# An antibody Fv against a Bacteroidota demethylase

The site on this Bacteroidota demethylase posed a mixed chemical problem. An N-terminal loop presented backbone groups among charged side chains, while a neighboring helical surface interspersed polar residues with hydrophobic ones. A binder had to cover both while compensating the polar groups it shielded from water.

Target sequence: MAEIIENKKEFKVIKMSNVEVCSVFGGFGICDSCNRNSDEGYYVAVLNLWYCERCYQSFLETATNYPEDGNIEEMNFQNVLKHLELLKQ

Starting Fv: VH: QVQLVQSGAEVKKPGASVKVSCKASGYNITHHEIHWVRQAPGQGLEWMGRILAASDDTKYAPRLQDRVTMTRDTSTSTVYMELSSLRSEDTAVYYCARLILSWLNDDYWGQGTTVTVSS VL: DVVMTQSPLSLPVTLGQPASISCKSSQSLVYIYGFSRLNWFQQRPGQSPRRLIYEASNRDSGVPDRFSGSGSGTDFTLKISRVEAEDVGVYYCMQYLEKPYTFGQGTRLEIK

Predicted complex (target, then binder):
Amino acid sequence: MAEIIENKKEFKVIKMSNVEVCSVFGGFGICDSCNRNSDEGYYVAVLNLWYCERCYQSFLETATNYPEDGNIEEMNFQNVLKHLELLKQ
Amino acid sequence: QVQLVQSGAEVKKPGASVKVSCKASGYNITHHEIHWVRQAPGQGLEWMGRILAASDDTKYAPRLQDRVTMTRDTSTSTVYMELSSLRSEDTAVYYCARLILSWLNDDYWGQGTTVTVSS
Amino acid sequence: DVVMTQSPLSLPVTLGQPASISCKSSQSLVYIYGFSRLNWFQQRPGQSPRRLIYEASNRDSGVPDRFSGSGSGTDFTLKISRVEAEDVGVYYCMQYLEKPYTFGQGTRLEIK
Repeated sequence: MAEIIENKKEFKVIKMSNVEVCSVFGGFGICDSCNRNSDEGYYVAVLNLWYCERCYQSFLETATNYPEDGNIEEMNFQNVLKHLELLKQ
Repeated sequence: QVQLVQSGAEVKKPGASVKVSCKASGYNITHHEIHWVRQAPGQGLEWMGRILAASDDTKYAPRLQDRVTMTRDTSTSTVYMELSSLRSEDTAVYYCARLILSWLNDDYWGQGTTVTVSS
Repeated sequence: DVVMTQSPLSLPVTLGQPASISCKSSQSLVYIYGFSRLNWFQQRPGQSPRRLIYEASNRDSGVPDRFSGSGSGTDFTLKISRVEAEDVGVYYCMQYLEKPYTFGQGTRLEIK
């Protein structure tokens, strides 16, 4: 089940299964960083990308959360939340 | 099954400190904040602050900031709230909660810890 | 701090009749895309609180459809279309737009 994930750098993140990400984006459930299939992954709203666990942890370790990205991040986050809500019927 | 289990009731004298524990199970505690909310007898709910278990990152309500400390021990999946310089008005039930403030995740609350401050 | 004001503070209701609870905030709770950062909680006697309604109008999983939330901005309402015995308890609105998060004073619902 999709789940909002909180983190030390305050990025907006949703844990999403392969099935959930395919349903929202119409893709193939492939990590947008390493191009490998993954059963579970993390939608990173500031990037509008879905990462496997390893690539998500690498992102958290290396990325900086810039305040000027906040509006775009929130827009992406809310759009995915809306699609997930519609999938519930 | 997500569970938050709190330590038992405490009776304290004014000026003492209390440390309440909240043990989490059924989820990865490094993915979520734990919030603390208290409720004085016959009164409403008051948000005290929160801690991100991954990193000791904390935010406290300004009115309690000088007296509250939140910590965690990830090896035991436990968070702690310590309130110092206790006063009679600190008598309350103290709740830990995993508050996801959006629809996607359910909220989970501990059972509450009664702290009584009396002289 | 954002001040949340509930009315009434005490609400005696006859079983099977409707109930309505008002919550007003001292500032708009609207975030981008029109979402209001307001949740409703129920606390049954002797129990921990539980979320009922998220983002002003959406029922949580397992919440009966006799509960509904409405409103946006500064004015919000929780309605129970037909009160049942298990609805006894205290109801709180909470804003989460800004820290510190703040609750209304609570509305005690009782069967008369």

All structures and binding effects were computed, and none was tested by experiment. Numbering is sequential along each chain. Binder residues carry the label VH or VL, and unlabeled residues belong to the target.

## VH E33P

VH E33 lay against the like-charged E6 and shared a backbone hydrogen bond with it. With proline here, the binder was predicted to rank far below the starting design.

No reliable binding pose emerged. Proline lacks an amide hydrogen and constrains the backbone, so it may have disrupted that bond.

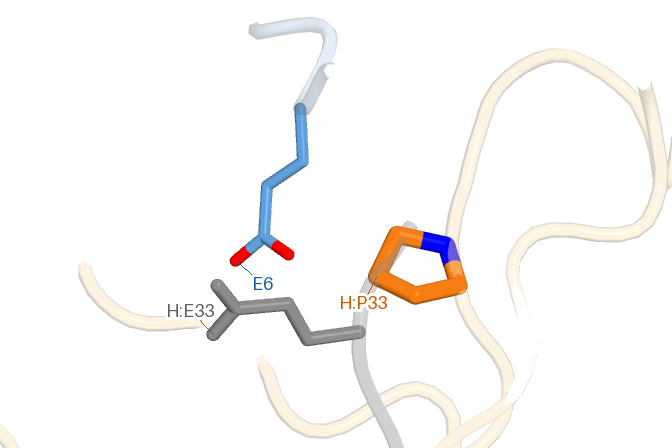
VH E33P is shown near target E6, with the old side chain gray, the new one orange and the target residue blue. Only one of the repeated predictions is pictured each time, with dashes for its possible hydrogen bonds; the text counts only contacts that most of the models share.

## VH L52N and VL Y33K/F35Y

VH L52 rested on E6, N7 and K8, VL Y33 on M75 and Q78, and VL F35 on Q78. With all three replaced, the complex was expected to be much less stable than the starting one.

The mutant could not be placed with confidence. Lost nonpolar packing was a plausible cause, although no single mutation could be blamed.

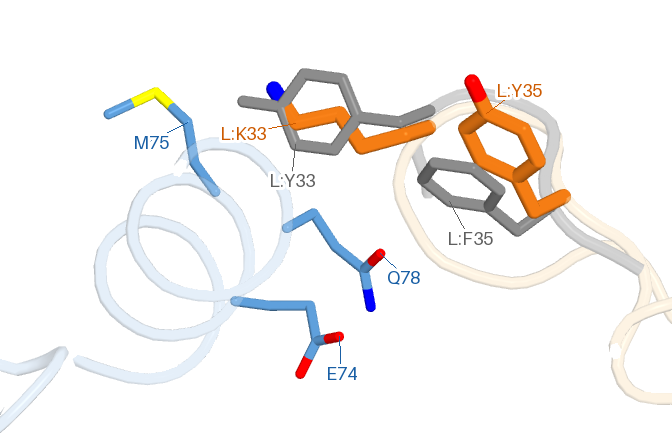
VL Y33K/F35Y is overlaid on the earlier pose beside target E74, M75 and Q78.

## VH N105D

VH N105 touched E3 and I4 and hydrogen-bonded to the I4 backbone. With aspartate here, predicted affinity fell sharply.

The pose became uncertain. Aspartate has asparagine's shape but lacks its side-chain donor, so it probably lost the bond while bringing negative charge toward E3.

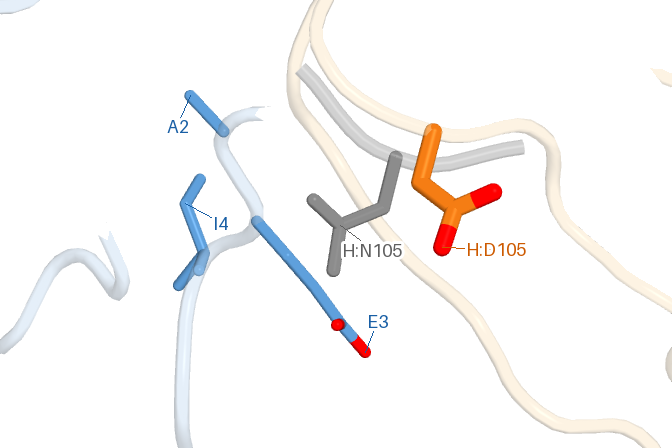
VH N105D is overlaid on the earlier pose beside target A2, E3 and I4.

## VH H31K

Lysine replaced VH H31, which lay against I5 and paired its backbone with that of E6. Relative to the starting design, predicted affinity was lowered.

There was no dependable pose to interpret. Lysine can make the same backbone bond, which suggested that the side chain also mattered.

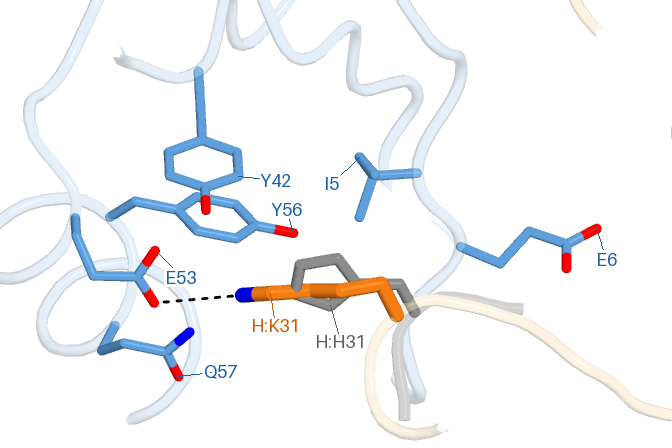
VH H31K is shown with target I5, E6, Y42, E53, Y56 and Q57.

## VH D57N and VL Y33W/R37Y

VH D57 had no steady partner, VL Y33 touched M75 and Q78, and VL R37 formed a salt bridge with E74 near K12. With these mutations, the binder was expected to rank far below the starting design.

Its placement was unresolved. A bulkier ring or the missing salt bridge could have contributed.

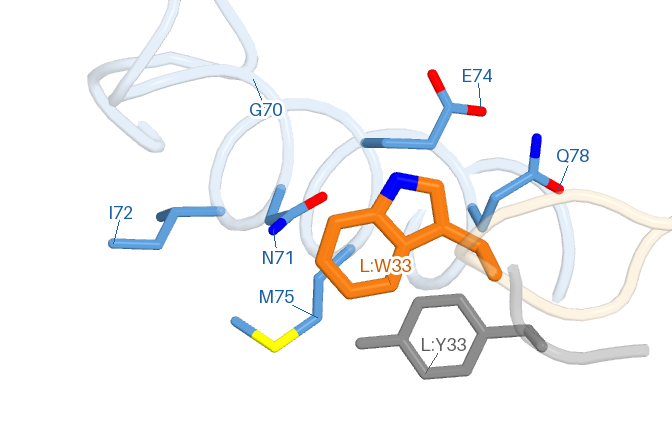
VL Y33W is overlaid on the earlier pose near target N71, E74, M75 and Q78.

## VH E33A/S55D and VL I32F

VH E33 held its carboxylate near E6, VH S55 grazed K8, and VL I32 touched E74. With these mutations, the modeled complex was more stable, and the mutant became the best design so far.

VH A33 kept the backbone bond without the like charge, VH D55 settled against K8, and VL F32 spread across G70, N71 and E74. VH H32 gained a hydrogen bond to the I4 backbone, while VH R50 lost its salt bridge to E10. Reduced repulsion and broader packing may both have helped, but their shares could not be separated.

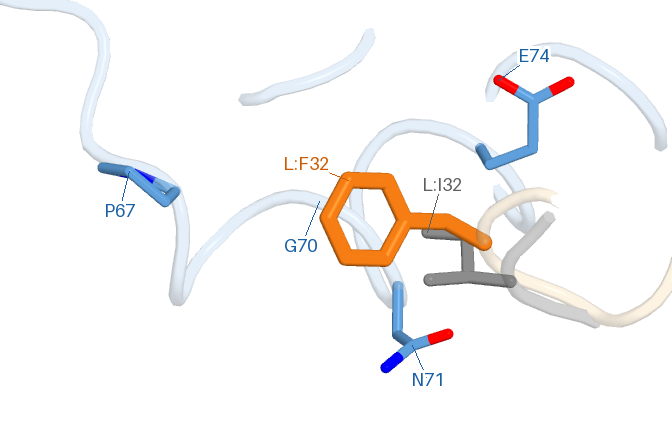
VL I32F is shown in the new pose with target P67, G70, N71 and E74.

## VH H31D/I100G/W103F

VH H31 now touched I5 and K15, VH I100 brushed I4 and E6, and VH W103 covered L81, L84, E85 and K88. With all three mutated, predicted affinity stayed about where it was, and the mutations were not retained.

VH D31 kept the backbone bond to E6 and formed a salt bridge with K15, but sat near the acidic E3. VH G100 made no steady contact, and VH F103 missed L84. Gains and losses may have canceled.

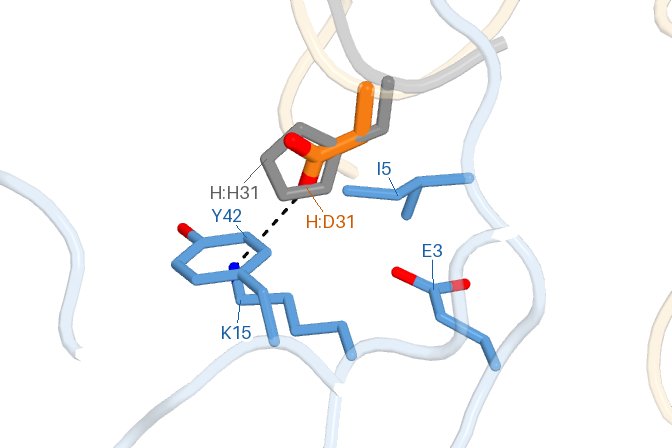
VH H31D is shown with target E3, I5, K15 and Y42.

## VH L52T and VL Y33N/F35Y

This mutant altered VH L52, which lay along E6 to K8, VL F35, which touched Q78, and VL Y33, which covered E74, M75 and Q78 and shared a backbone bond with N71. Relative to the best design so far, predicted affinity was greatly lowered.

No trustworthy pose was found. Both mutants at this trio of positions made it more polar, suggesting that at least one position needed its hydrophobic surface.

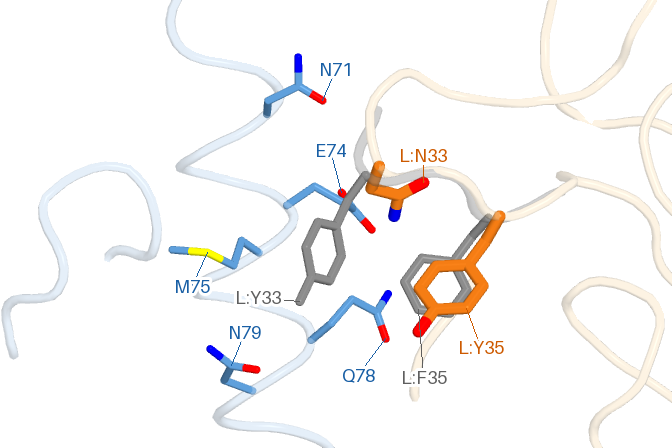
VL Y33N/F35Y is overlaid on the earlier pose beside target N71, E74, M75, Q78 and N79.

## VL R37K

VL R37 paired with E74 while lying close to the positive K12. With lysine here, the binder was predicted to rank above the best design so far, and the mutation was kept.

VL K37 had the same salt bridge and the same like-charged neighbor, so the contacts did not explain the gain.

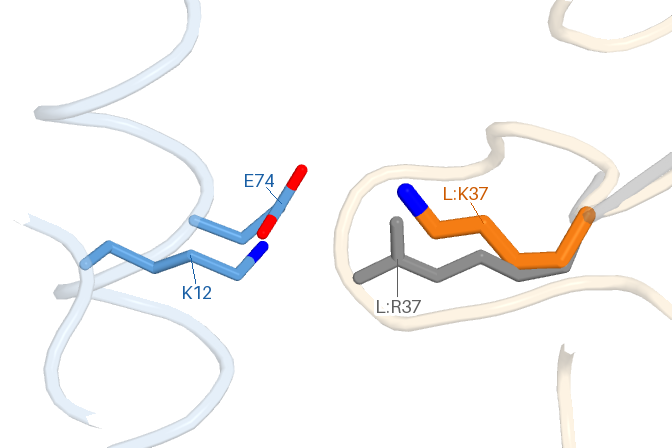
VL R37K is shown with target K12 and E74.

## VH S102N

VH S102 only grazed I4 and L81. Once the binder acquired asparagine here, the complex was expected to be much less stable.

VH N102 made glancing contact with I4, K12, F77 and Q78. VH W103 exchanged L84 for I4, and VH L104 lost A2 and I4. The larger residue probably displaced its hydrophobic neighbors while offering little in return.

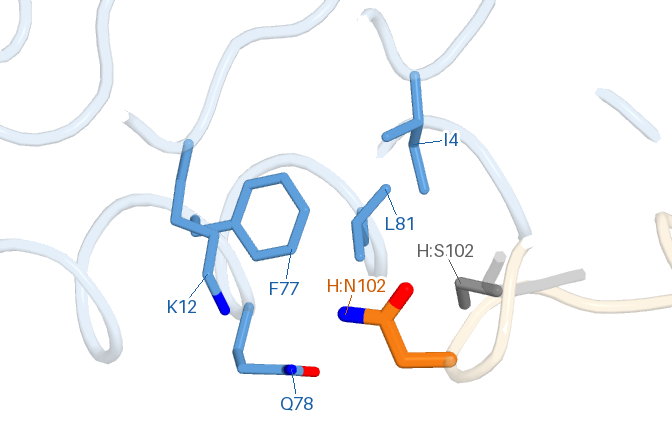
VH S102N is shown with target I4, K12, F77, Q78 and L81.

## VL F35I

The ring of VL F35 rested on Q78. With isoleucine here, predicted affinity rose substantially, and this mutant became the best design so far.

VL I35 reached both E74 and Q78, although VL K37 lost its salt bridge to E74. The branched aliphatic side chain presumably fitted better between these residues, one helical turn apart.

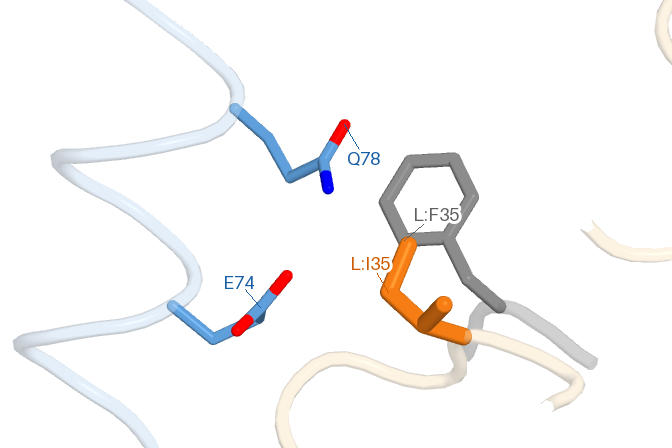
VL F35I is shown with target E74 and Q78.

## VH S102Y

Tyrosine replaced VH S102, which still lightly touched I4 and L81. Relative to the best design so far, computed affinity was lowered.

VH Y102 lay against I4 and F77 and hydrogen-bonded to K12. Some neighbors gained contacts, but VH L101 lost its packing against E6, as did VH N105 against I4. Taken with the asparagine result, this suggested that the loop sat best with a small residue here.

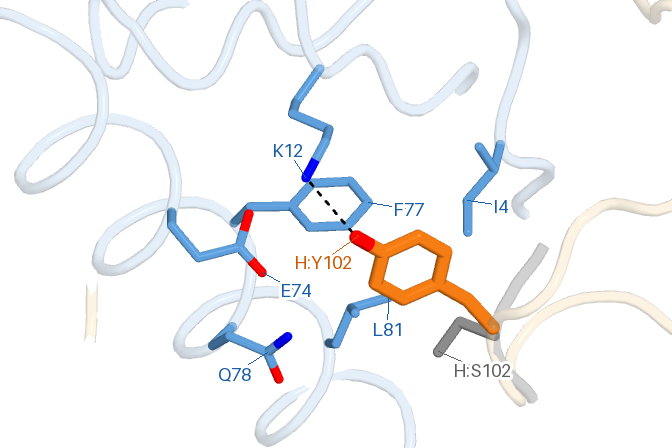
VH S102Y is shown with target I4, K12, E74, F77, Q78 and L81.

## VL F32Q

VL F32 covered G70 and N71. With glutamine here, the binder was predicted to rank far below the best design so far.

VL Q32 kept both contacts, reached E74 and hydrogen-bonded to the N71 backbone. Glycine leaves a helix surface open to a flat ring, and the new bond apparently could not replace that packing.

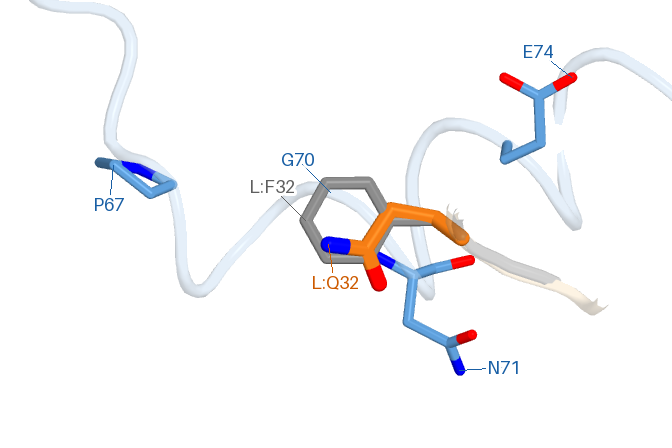
VL F32Q is shown with target P67, G70, N71 and E74.

## VL F32S

Serine replaced the same ring over G70 and N71. With this mutation, the modeled complex was much less stable than that of the best design so far.

VL S32 still touched both residues. Long and short polar side chains had now fared alike, pointing to a need for broad nonpolar surface.

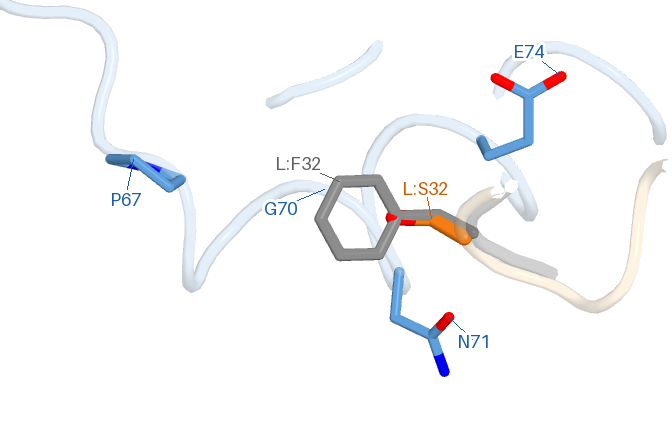
VL F32S is shown with target P67, G70, N71 and E74.

## VH D57E

VH D57 had come to rest against K8. With glutamate here, predicted affinity fell.

The charge and the K8 contact were preserved. Elsewhere, VH L101 lost E6, while VH W103 gained L81 and VH L104 gained L84. These shifts gave no clear explanation.

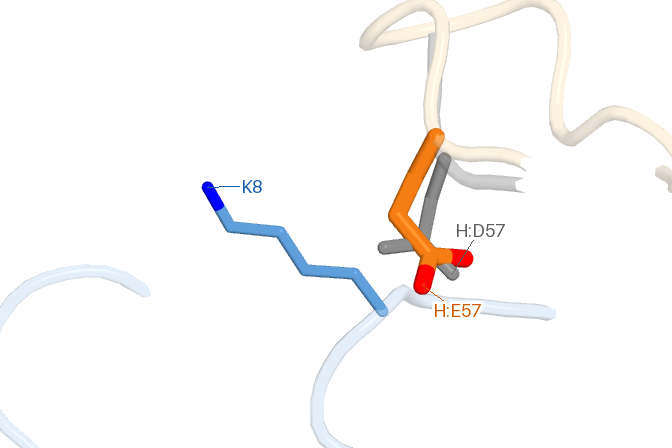
VH D57E is shown with target K8.

## VL K99Y

Tyrosine replaced VL K99, which formed a salt bridge with E10. Relative to the best design so far, expected affinity was lowered.

VL Y99 scarcely reached E10, and losing the charge pair was the likeliest cause.

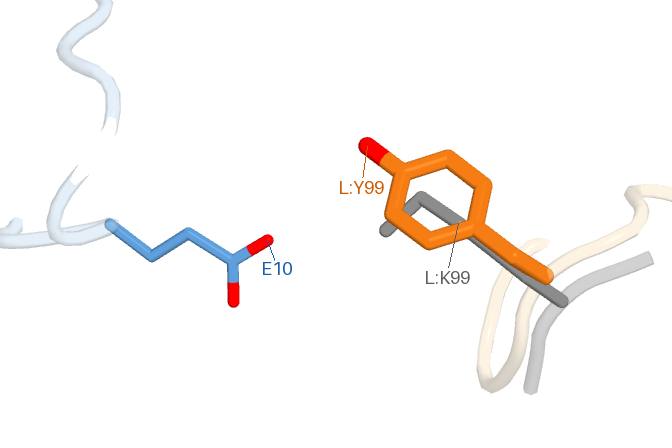
VL K99Y is shown with target E10.

## VH H31D/W103F and VL I35R

VH H31 touched I5 and hydrogen-bonded to E3 and the E6 backbone. VH W103 covered L84, E85 and K88, and VL I35 lay against E74 and Q78. With all three replaced, the binder was predicted to rank far below the best design so far.

VH D31 paired with K15 but traded its bond to E3 for a like-charge encounter. VH F103 exchanged K88 for L81, and VL R35 added a hydrogen bond to Q78. Both VH mutations had been tolerated alongside VH I100G, which cast suspicion on the arginine, although the differing backgrounds prevented a firm assignment.

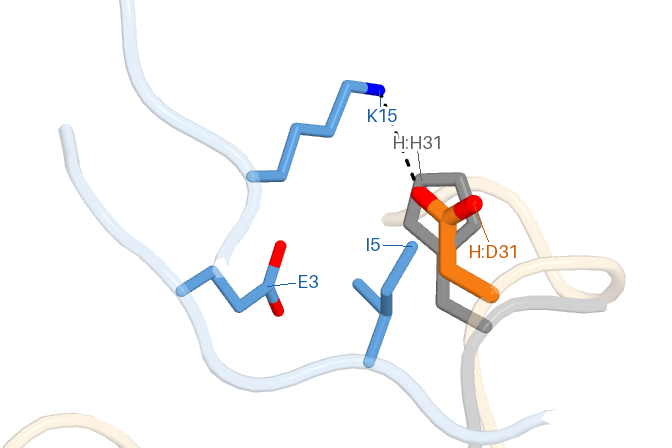
VH H31D is shown with target E3, I5 and K15.

## What the target favored

The best design overall carried VH E33A/S55D and VL I32F/F35I/R37K. It had a confidently modeled interface and was predicted to bind far better than the starting Fv.

Final Fv: VH: QVQLVQSGAEVKKPGASVKVSCKASGYNITHHAIHWVRQAPGQGLEWMGRILAADDDTKYAPRLQDRVTMTRDTSTSTVYMELSSLRSEDTAVYYCARLILSWLNDDYWGQGTTVTVSS VL: DVVMTQSPLSLPVTLGQPASISCKSSQSLVYFYGISKLNWFQQRPGQSPRRLIYEASNRDSGVPDRFSGSGSGTDFTLKISRVEAEDVGVYYCMQYLEKPYTFGQGTRLEIK

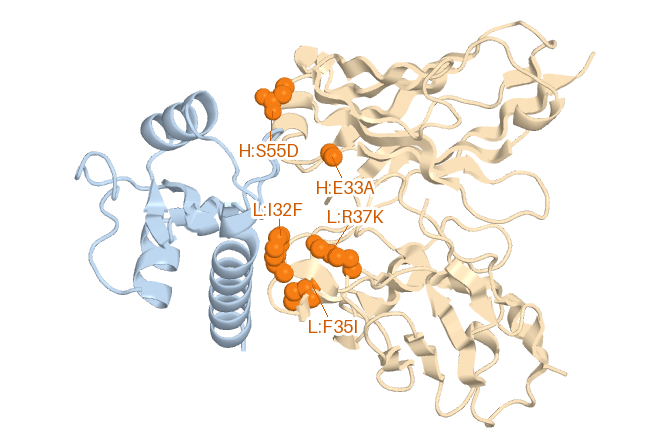
The final complex is shown with the target pale blue, the binder pale orange and the side chains that differ from the start as orange spheres.

Along the N-terminal loop, the predictions favored backbone recognition: VH H31 and VH A33 bonded to E6, and VH H32 and VH N105 to I4. They favored a small neutral residue at VH 33, as part of a combined change, and a neutral donor at VH 105. VH L52, VH D55 and VH D57 met K8, while VL K99 supplied a positive partner for E10.

On the helical surface, the preferred design placed hydrophobic VH W103 and VH L104 against the stretch from L81 to K88, next to a small VH S102. It set aromatic VL F32 over G70 and N71, VL Y33 over M75, and branched VL I35 against E74 and Q78, with lysine preferred to arginine at VL 37.

The predictions argued against proline at VH 33, lysine at VH 31, aspartate at VH 105, larger residues at VH 57 or VH 102, and polar replacements for VL F32. Added hydrogen bonds did not compensate where nonpolar packing was disturbed.